Researcher: The binder is an antibody Fv covering a helix and neighbouring loops on the chemotaxis protein CheY from Thermotoga maritima.

Target: MGKRVLIVDDAAFMRMMLKDIITKAGYEVAGEATNGREAVEKYKELKPDIVTMDITMPEMNGIDAIKEIMKIDPNAKIIVCSAMGQQAMVIEAIKAGAKDFIVKPFQPSRVVEALNKVSK

Starting design: VH: QVQLVQSGAEVKKPGASVKVSCKGSGYTFTDKLLHWVRQAPGQRLEWIGEIEPKSGSTYYNQKFKGRVTLTVDISASTAYMELSSLRSEDTAVYYCARLFFDLDLGVALDVWGQGTLVTVSS VL: DVVMTQSPLSLPVTPGEPASISCRSSQSADNDYPYPYPNWYLQKPGQSPQLLIYGASNRASGVPDRFSGSGSGTDFTLKISRVEAEDVGVYYCMQRFDNHITFGQGTKVEIK

What is that surface like?

Modeller: CheY presents a hydrophobic patch around Phe13, Met16, Met17 and Ile21, bordered by charged Arg15, Asp20 and Lys24 and a loop running from Pro105 to Gln107. All structures and outcomes here are computed, not measured. HC and LC mark the binder's heavy and light chains, each numbered sequentially; other residues are CheY's.

Researcher: What does HC Leu103Asn, in CDR-H3, do?

Modeller: It is predicted to bind worse than the starting design, which remains the template, meaning the best so far. Leucine lies against Asp20, Ile21 and Lys24. Asparagine hydrogen-bonds to Asp20 but leaves the other two, and the HC Asp104 salt bridge to Lys24 disappears. The site probably prefers a nonpolar side chain.

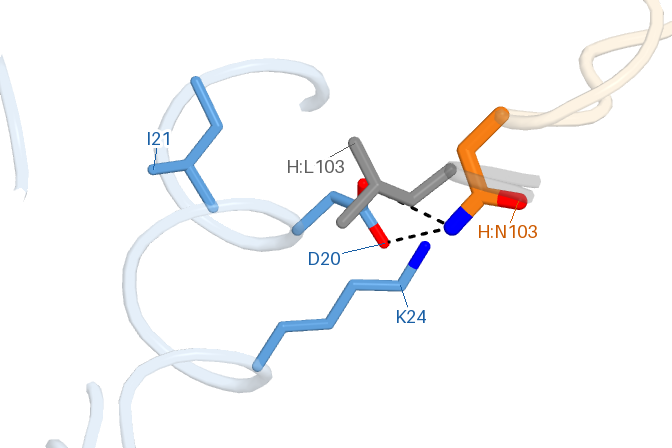
HC Leu103Asn with CheY Asp20, Ile21 and Lys24, showing the old side chain in gray, the new in orange and target residues in blue. These views use one predicted model apiece and draw its polar contacts as dashes; some don't hold up in repeat predictions, and the text doesn't count them.

Researcher: And LC Asp32Ser, in CDR-L1?

Modeller: That is expected to reduce affinity. Aspartate touches Pro108 and hydrogen-bonds to Ser109's backbone and side chain, whereas serine only rests against Gln107. Losing those bonds may be the cost.

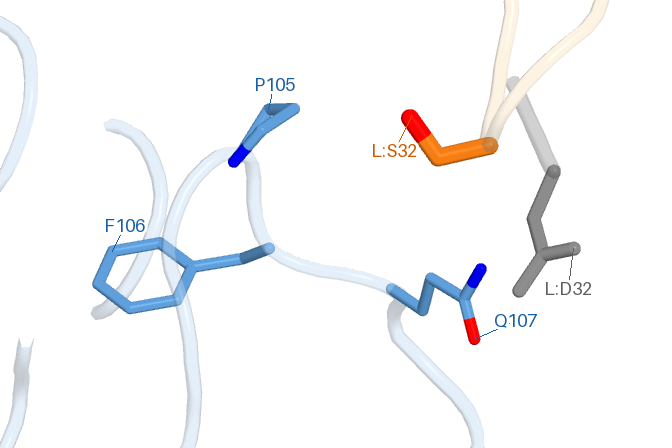
LC Asp32Ser with CheY Pro105, Phe106 and Gln107, the old binder overlaid on the new pose.

Researcher: What about HC Phe101Leu with HC Leu103Val, both in CDR-H3?

Modeller: The pair is predicted to bind better and becomes the template. Leucine keeps phenylalanine's contacts with Phe13, Met16, Met17 and Asp20. Valine retains its predecessor's packing and backbone hydrogen bond to Asp20, and adds Met17. HC Asp102 gains a salt bridge to Lys24, though it also approaches the like-charged Asp20. Smaller hydrophobic residues may seat the loop better, but neither mutation can be credited alone.

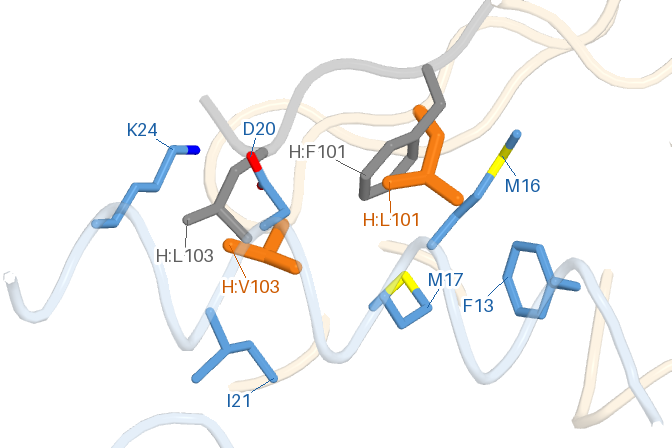
HC Phe101Leu and HC Leu103Val with CheY Phe13, Met16, Met17, Asp20, Ile21 and Lys24.

Researcher: How does HC Val103Lys fare?

Modeller: It is predicted to bind far worse, so valine stays. Lysine gives up Met17, Ile21 and the backbone bond to Asp20, and brings positive charge near Lys24, which loses its bridge to HC Asp102. Repulsion probably compounds the loss of hydrophobic contact.

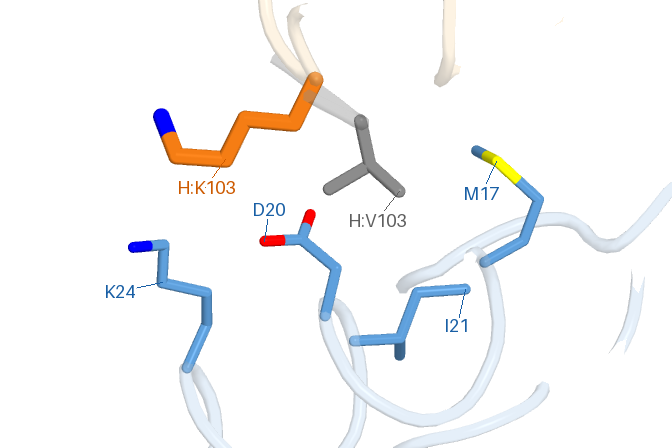
HC Val103Lys with CheY Met17, Asp20, Ile21 and Lys24.

Researcher: And LC Asp32Asn?

Modeller: Predicted affinity is about unchanged, and aspartate stays. In this template it only grazes Gln107, Pro108 and Ser109, while asparagine grazes Pro105. Unlike in the serine trial, there are no steady hydrogen bonds here to lose, which may explain the tolerance.

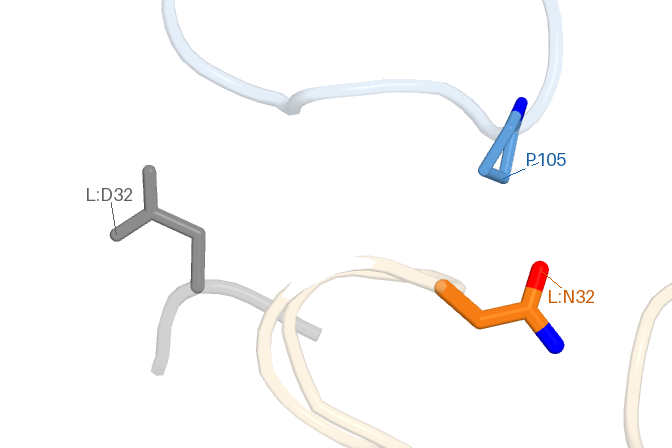
LC Asp32Asn with CheY Pro105, the old binder overlaid on the new pose.

Researcher: What of HC Glu52Asp in CDR-H2 with LC Asn99Glu in CDR-L3?

Modeller: Together they are expected to enhance affinity, and both join the template. The shorter HC acid still touches Ala12 and pairs with Arg15, near Glu32. Nearby, HC Lys54 gains a salt bridge to Glu32, and HC Ser57 a hydrogen bond to Arg15. Either residue at LC 99 merely brushes Ala11, Phe13 and Met14. The new contacts lie in CDR-H2, but the trial isolates neither mutation.

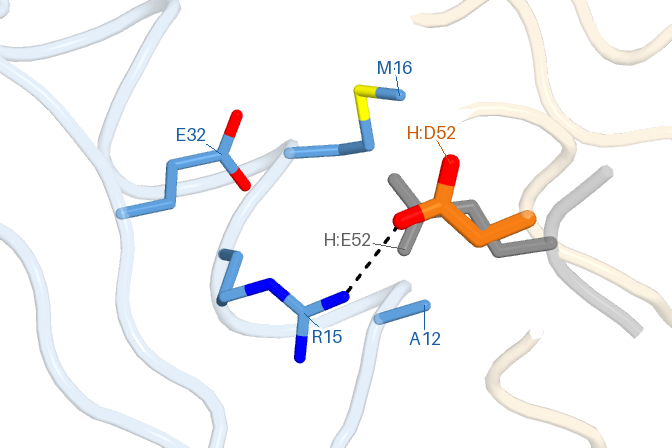
HC Glu52Asp with CheY Ala12, Arg15, Met16 and Glu32.

Researcher: And HC Asp52Glu with LC Phe97Trp, in CDR-L3?

Modeller: This combination is predicted to bind worse and is dropped. Glutamate keeps Ala12 and Arg15, but the HC Lys54 bridge to Glu32 and an HC Ser55 hydrogen bond to Arg15 go. Tryptophan skims Phe13, where phenylalanine has no stable contact. That fits a preference for the shorter acid, though tryptophan could share responsibility.

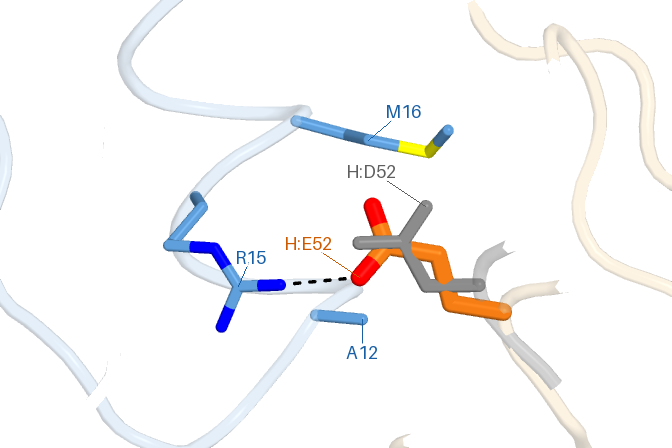
HC Asp52Glu with CheY Ala12, Arg15 and Met16.

Researcher: What does LC Pro36Arg do in CDR-L1?

Modeller: It is expected to enhance affinity and is carried forward. Proline makes no lasting contact, whereas arginine reaches Pro105. LC Tyr33 also gains a hydrogen bond to Gln107, and LC Tyr35 one to Phe106's backbone. Removing proline's backbone constraint may let the loop settle against CheY.

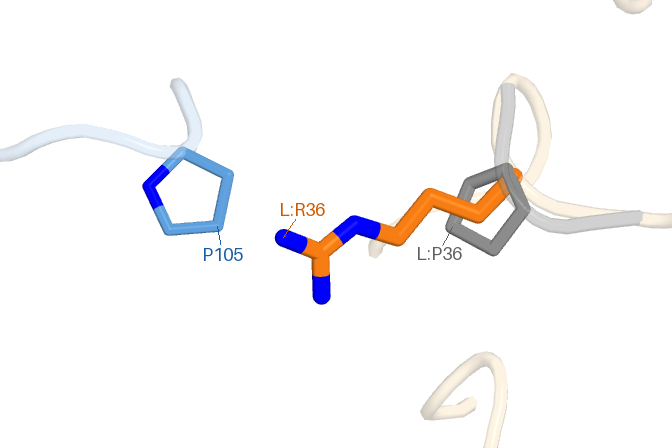
LC Pro36Arg with CheY Pro105.

Researcher: How about HC Leu99Arg in CDR-H3 with LC Tyr35Gly in CDR-L1?

Modeller: They are expected to reduce affinity greatly, so the template stands. Leucine sits against Phe13, while tyrosine touches Met17 and bonds to Phe106's backbone. The variant cannot be placed reliably, so its contacts are unknown. A bulky charge beside Phe13, the missing ring, or both could be responsible.

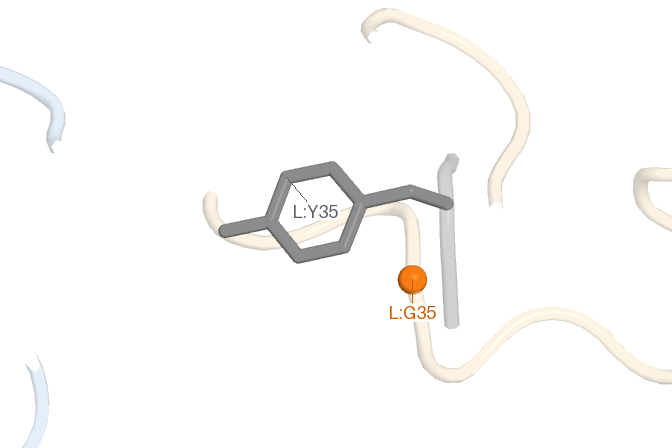
LC Tyr35Gly, the old binder overlaid on the new pose, with no CheY residue close enough to draw.

Researcher: And LC Glu99Pro?

Modeller: It is predicted to bind worse, so glutamate stays. Glutamate touches Ala11 in this template; proline finds no consistent partner, and HC Ser57 loses its bond to Arg15. Proline's rigidity may also distort CDR-L3.

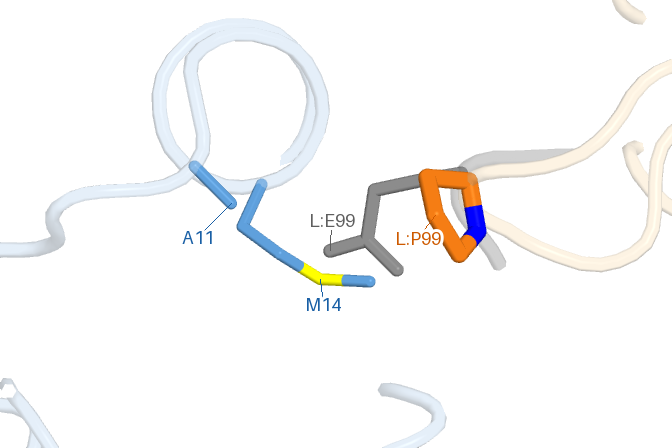
LC Glu99Pro with CheY Ala11 and Met14.

Researcher: What happens with HC Asp31Val, in CDR-H1?

Modeller: Expected affinity hardly moves, and the template is kept. Both residues only brush Met16, suggesting a peripheral position.

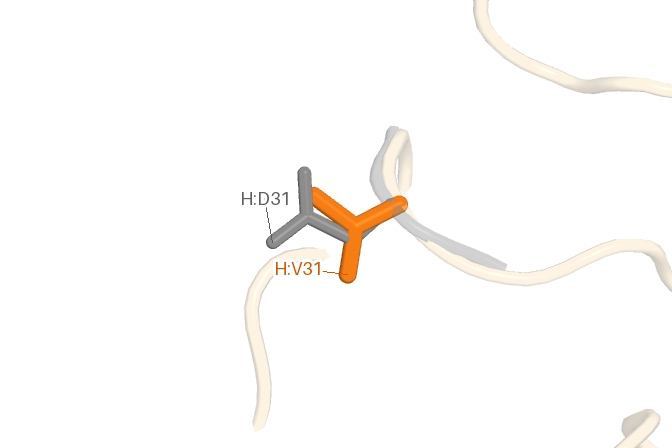
HC Asp31Val, with no CheY residue close enough to draw.

Researcher: And HC Asp52Ala with HC Asp102Trp?

Modeller: That variant is predicted to bind far worse and is set aside. The template's aspartates form salt bridges with Arg15 and Lys24, respectively, which neither replacement can make. That is a plausible cause, but no trustworthy pose emerges, and the two effects cannot be separated.

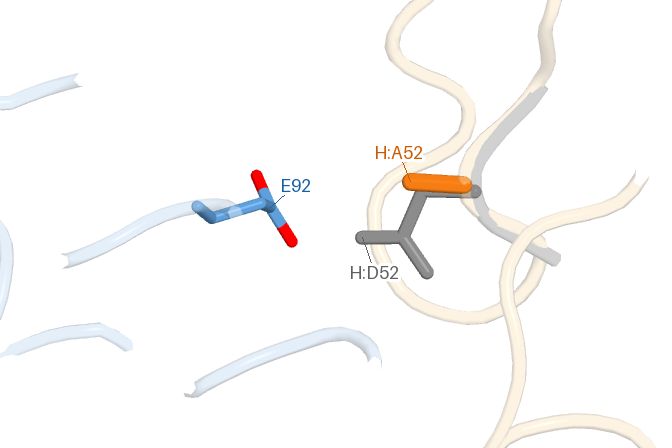
HC Asp52Ala with CheY Glu92, the old binder overlaid on the new pose.

Researcher: What about HC Leu99Glu?

Modeller: It is predicted to bind slightly better and becomes the template. Glutamate rests against Phe13 just as leucine does, and no other contact changes, so the contacts leave this small gain unexplained.

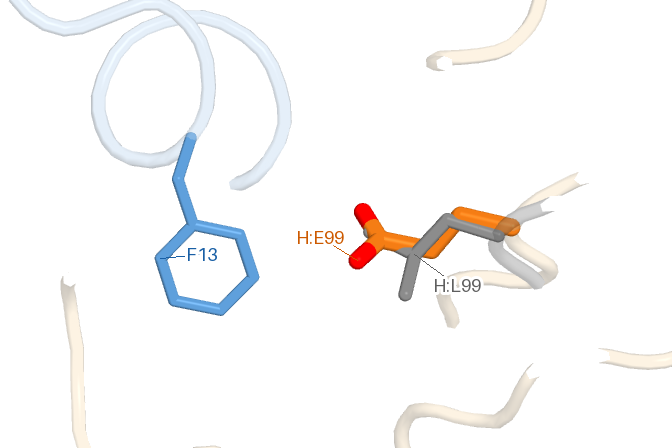
HC Leu99Glu with CheY Phe13.

Researcher: How do LC Tyr33Gln in CDR-L1 and LC Arg96His in CDR-L3 fare together?

Modeller: They are expected to reduce affinity, and neither is kept. Tyrosine spans Pro105, Phe106 and Gln107, hydrogen-bonding to the last; glutamine contacts only Pro105, bonding to its backbone. Histidine preserves arginine's contact with Phe13. Reduced coverage of the loop may be the cause, although histidine could contribute.

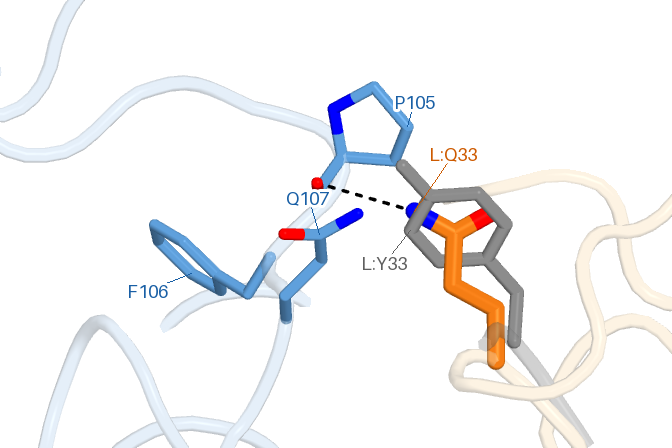
LC Tyr33Gln with CheY Pro105, Phe106 and Gln107.

Researcher: And LC Tyr35Trp?

Modeller: It is predicted to bind about equally well, so tyrosine stays. Tryptophan keeps Met17 and adds Phe13, but loses the bond to Phe106's backbone, and some packing elsewhere goes, including HC Val107 against Phe13. Gains and losses may cancel.

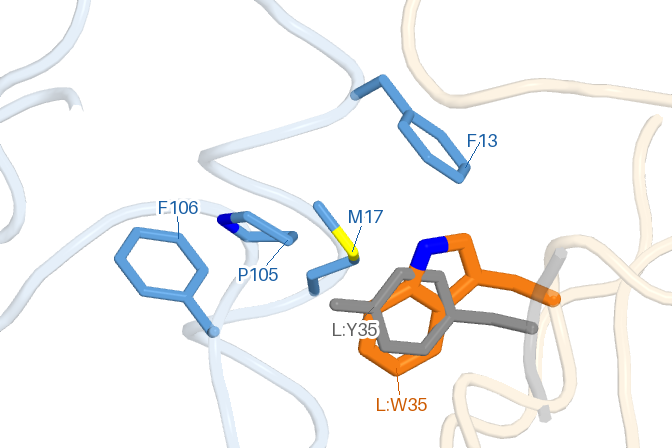
LC Tyr35Trp with CheY Phe13, Met17, Pro105 and Phe106.

Researcher: Which design is best overall?

Modeller: The one carrying HC Glu52Asp, HC Leu99Glu, HC Phe101Leu, HC Leu103Val, LC Pro36Arg and LC Asn99Glu. It is predicted to bind far better than the start, with a confidently modelled interface.

Final design: VH: QVQLVQSGAEVKKPGASVKVSCKGSGYTFTDKLLHWVRQAPGQRLEWIGEIDPKSGSTYYNQKFKGRVTLTVDISASTAYMELSSLRSEDTAVYYCAREFLDVDLGVALDVWGQGTLVTVSS VL: DVVMTQSPLSLPVTPGEPASISCRSSQSADNDYPYRYPNWYLQKPGQSPQLLIYGASNRASGVPDRFSGSGSGTDFTLKISRVEAEDVGVYYCMQRFDEHITFGQGTKVEIK

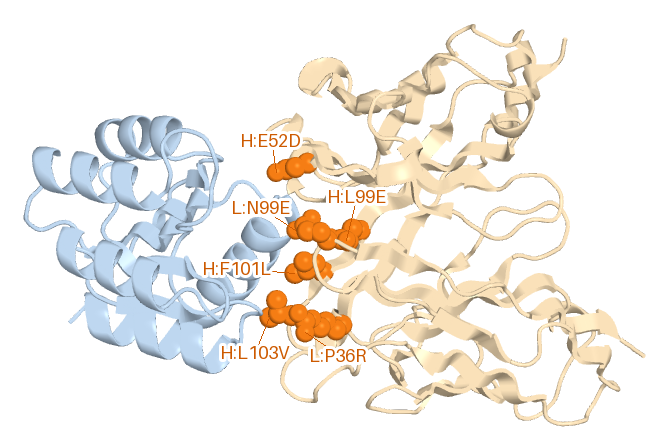
The final complex, with CheY in pale blue, the binder in pale orange and side chains that differ from the start as orange spheres.

Researcher: So what does this target want from a binder?

Modeller: The predictions favor compact hydrophobic residues against the helix, leucine at HC 101 and valine at HC 103, with glutamate slightly ahead of leucine at HC 99 beside Phe13. Around that patch they favor complementary charges: HC Asp52 for Arg15, HC Lys54 for Glu32, and HC Asp102 and HC Asp104 for Lys24. In CDR-L1 they favor tyrosine at LC 33 and arginine at LC 36 along the Pro105 loop, with an aromatic ring at LC 35 against Met17.

They disfavor polar or positive residues at HC 103, proline at LC 99, and serine at LC 32 where aspartate bonds to Ser109. On the evidence of paired mutations only, they also warn against removing the acids at HC 52 and HC 102, placing arginine at HC 99, or stripping the rings from LC 33 and LC 35.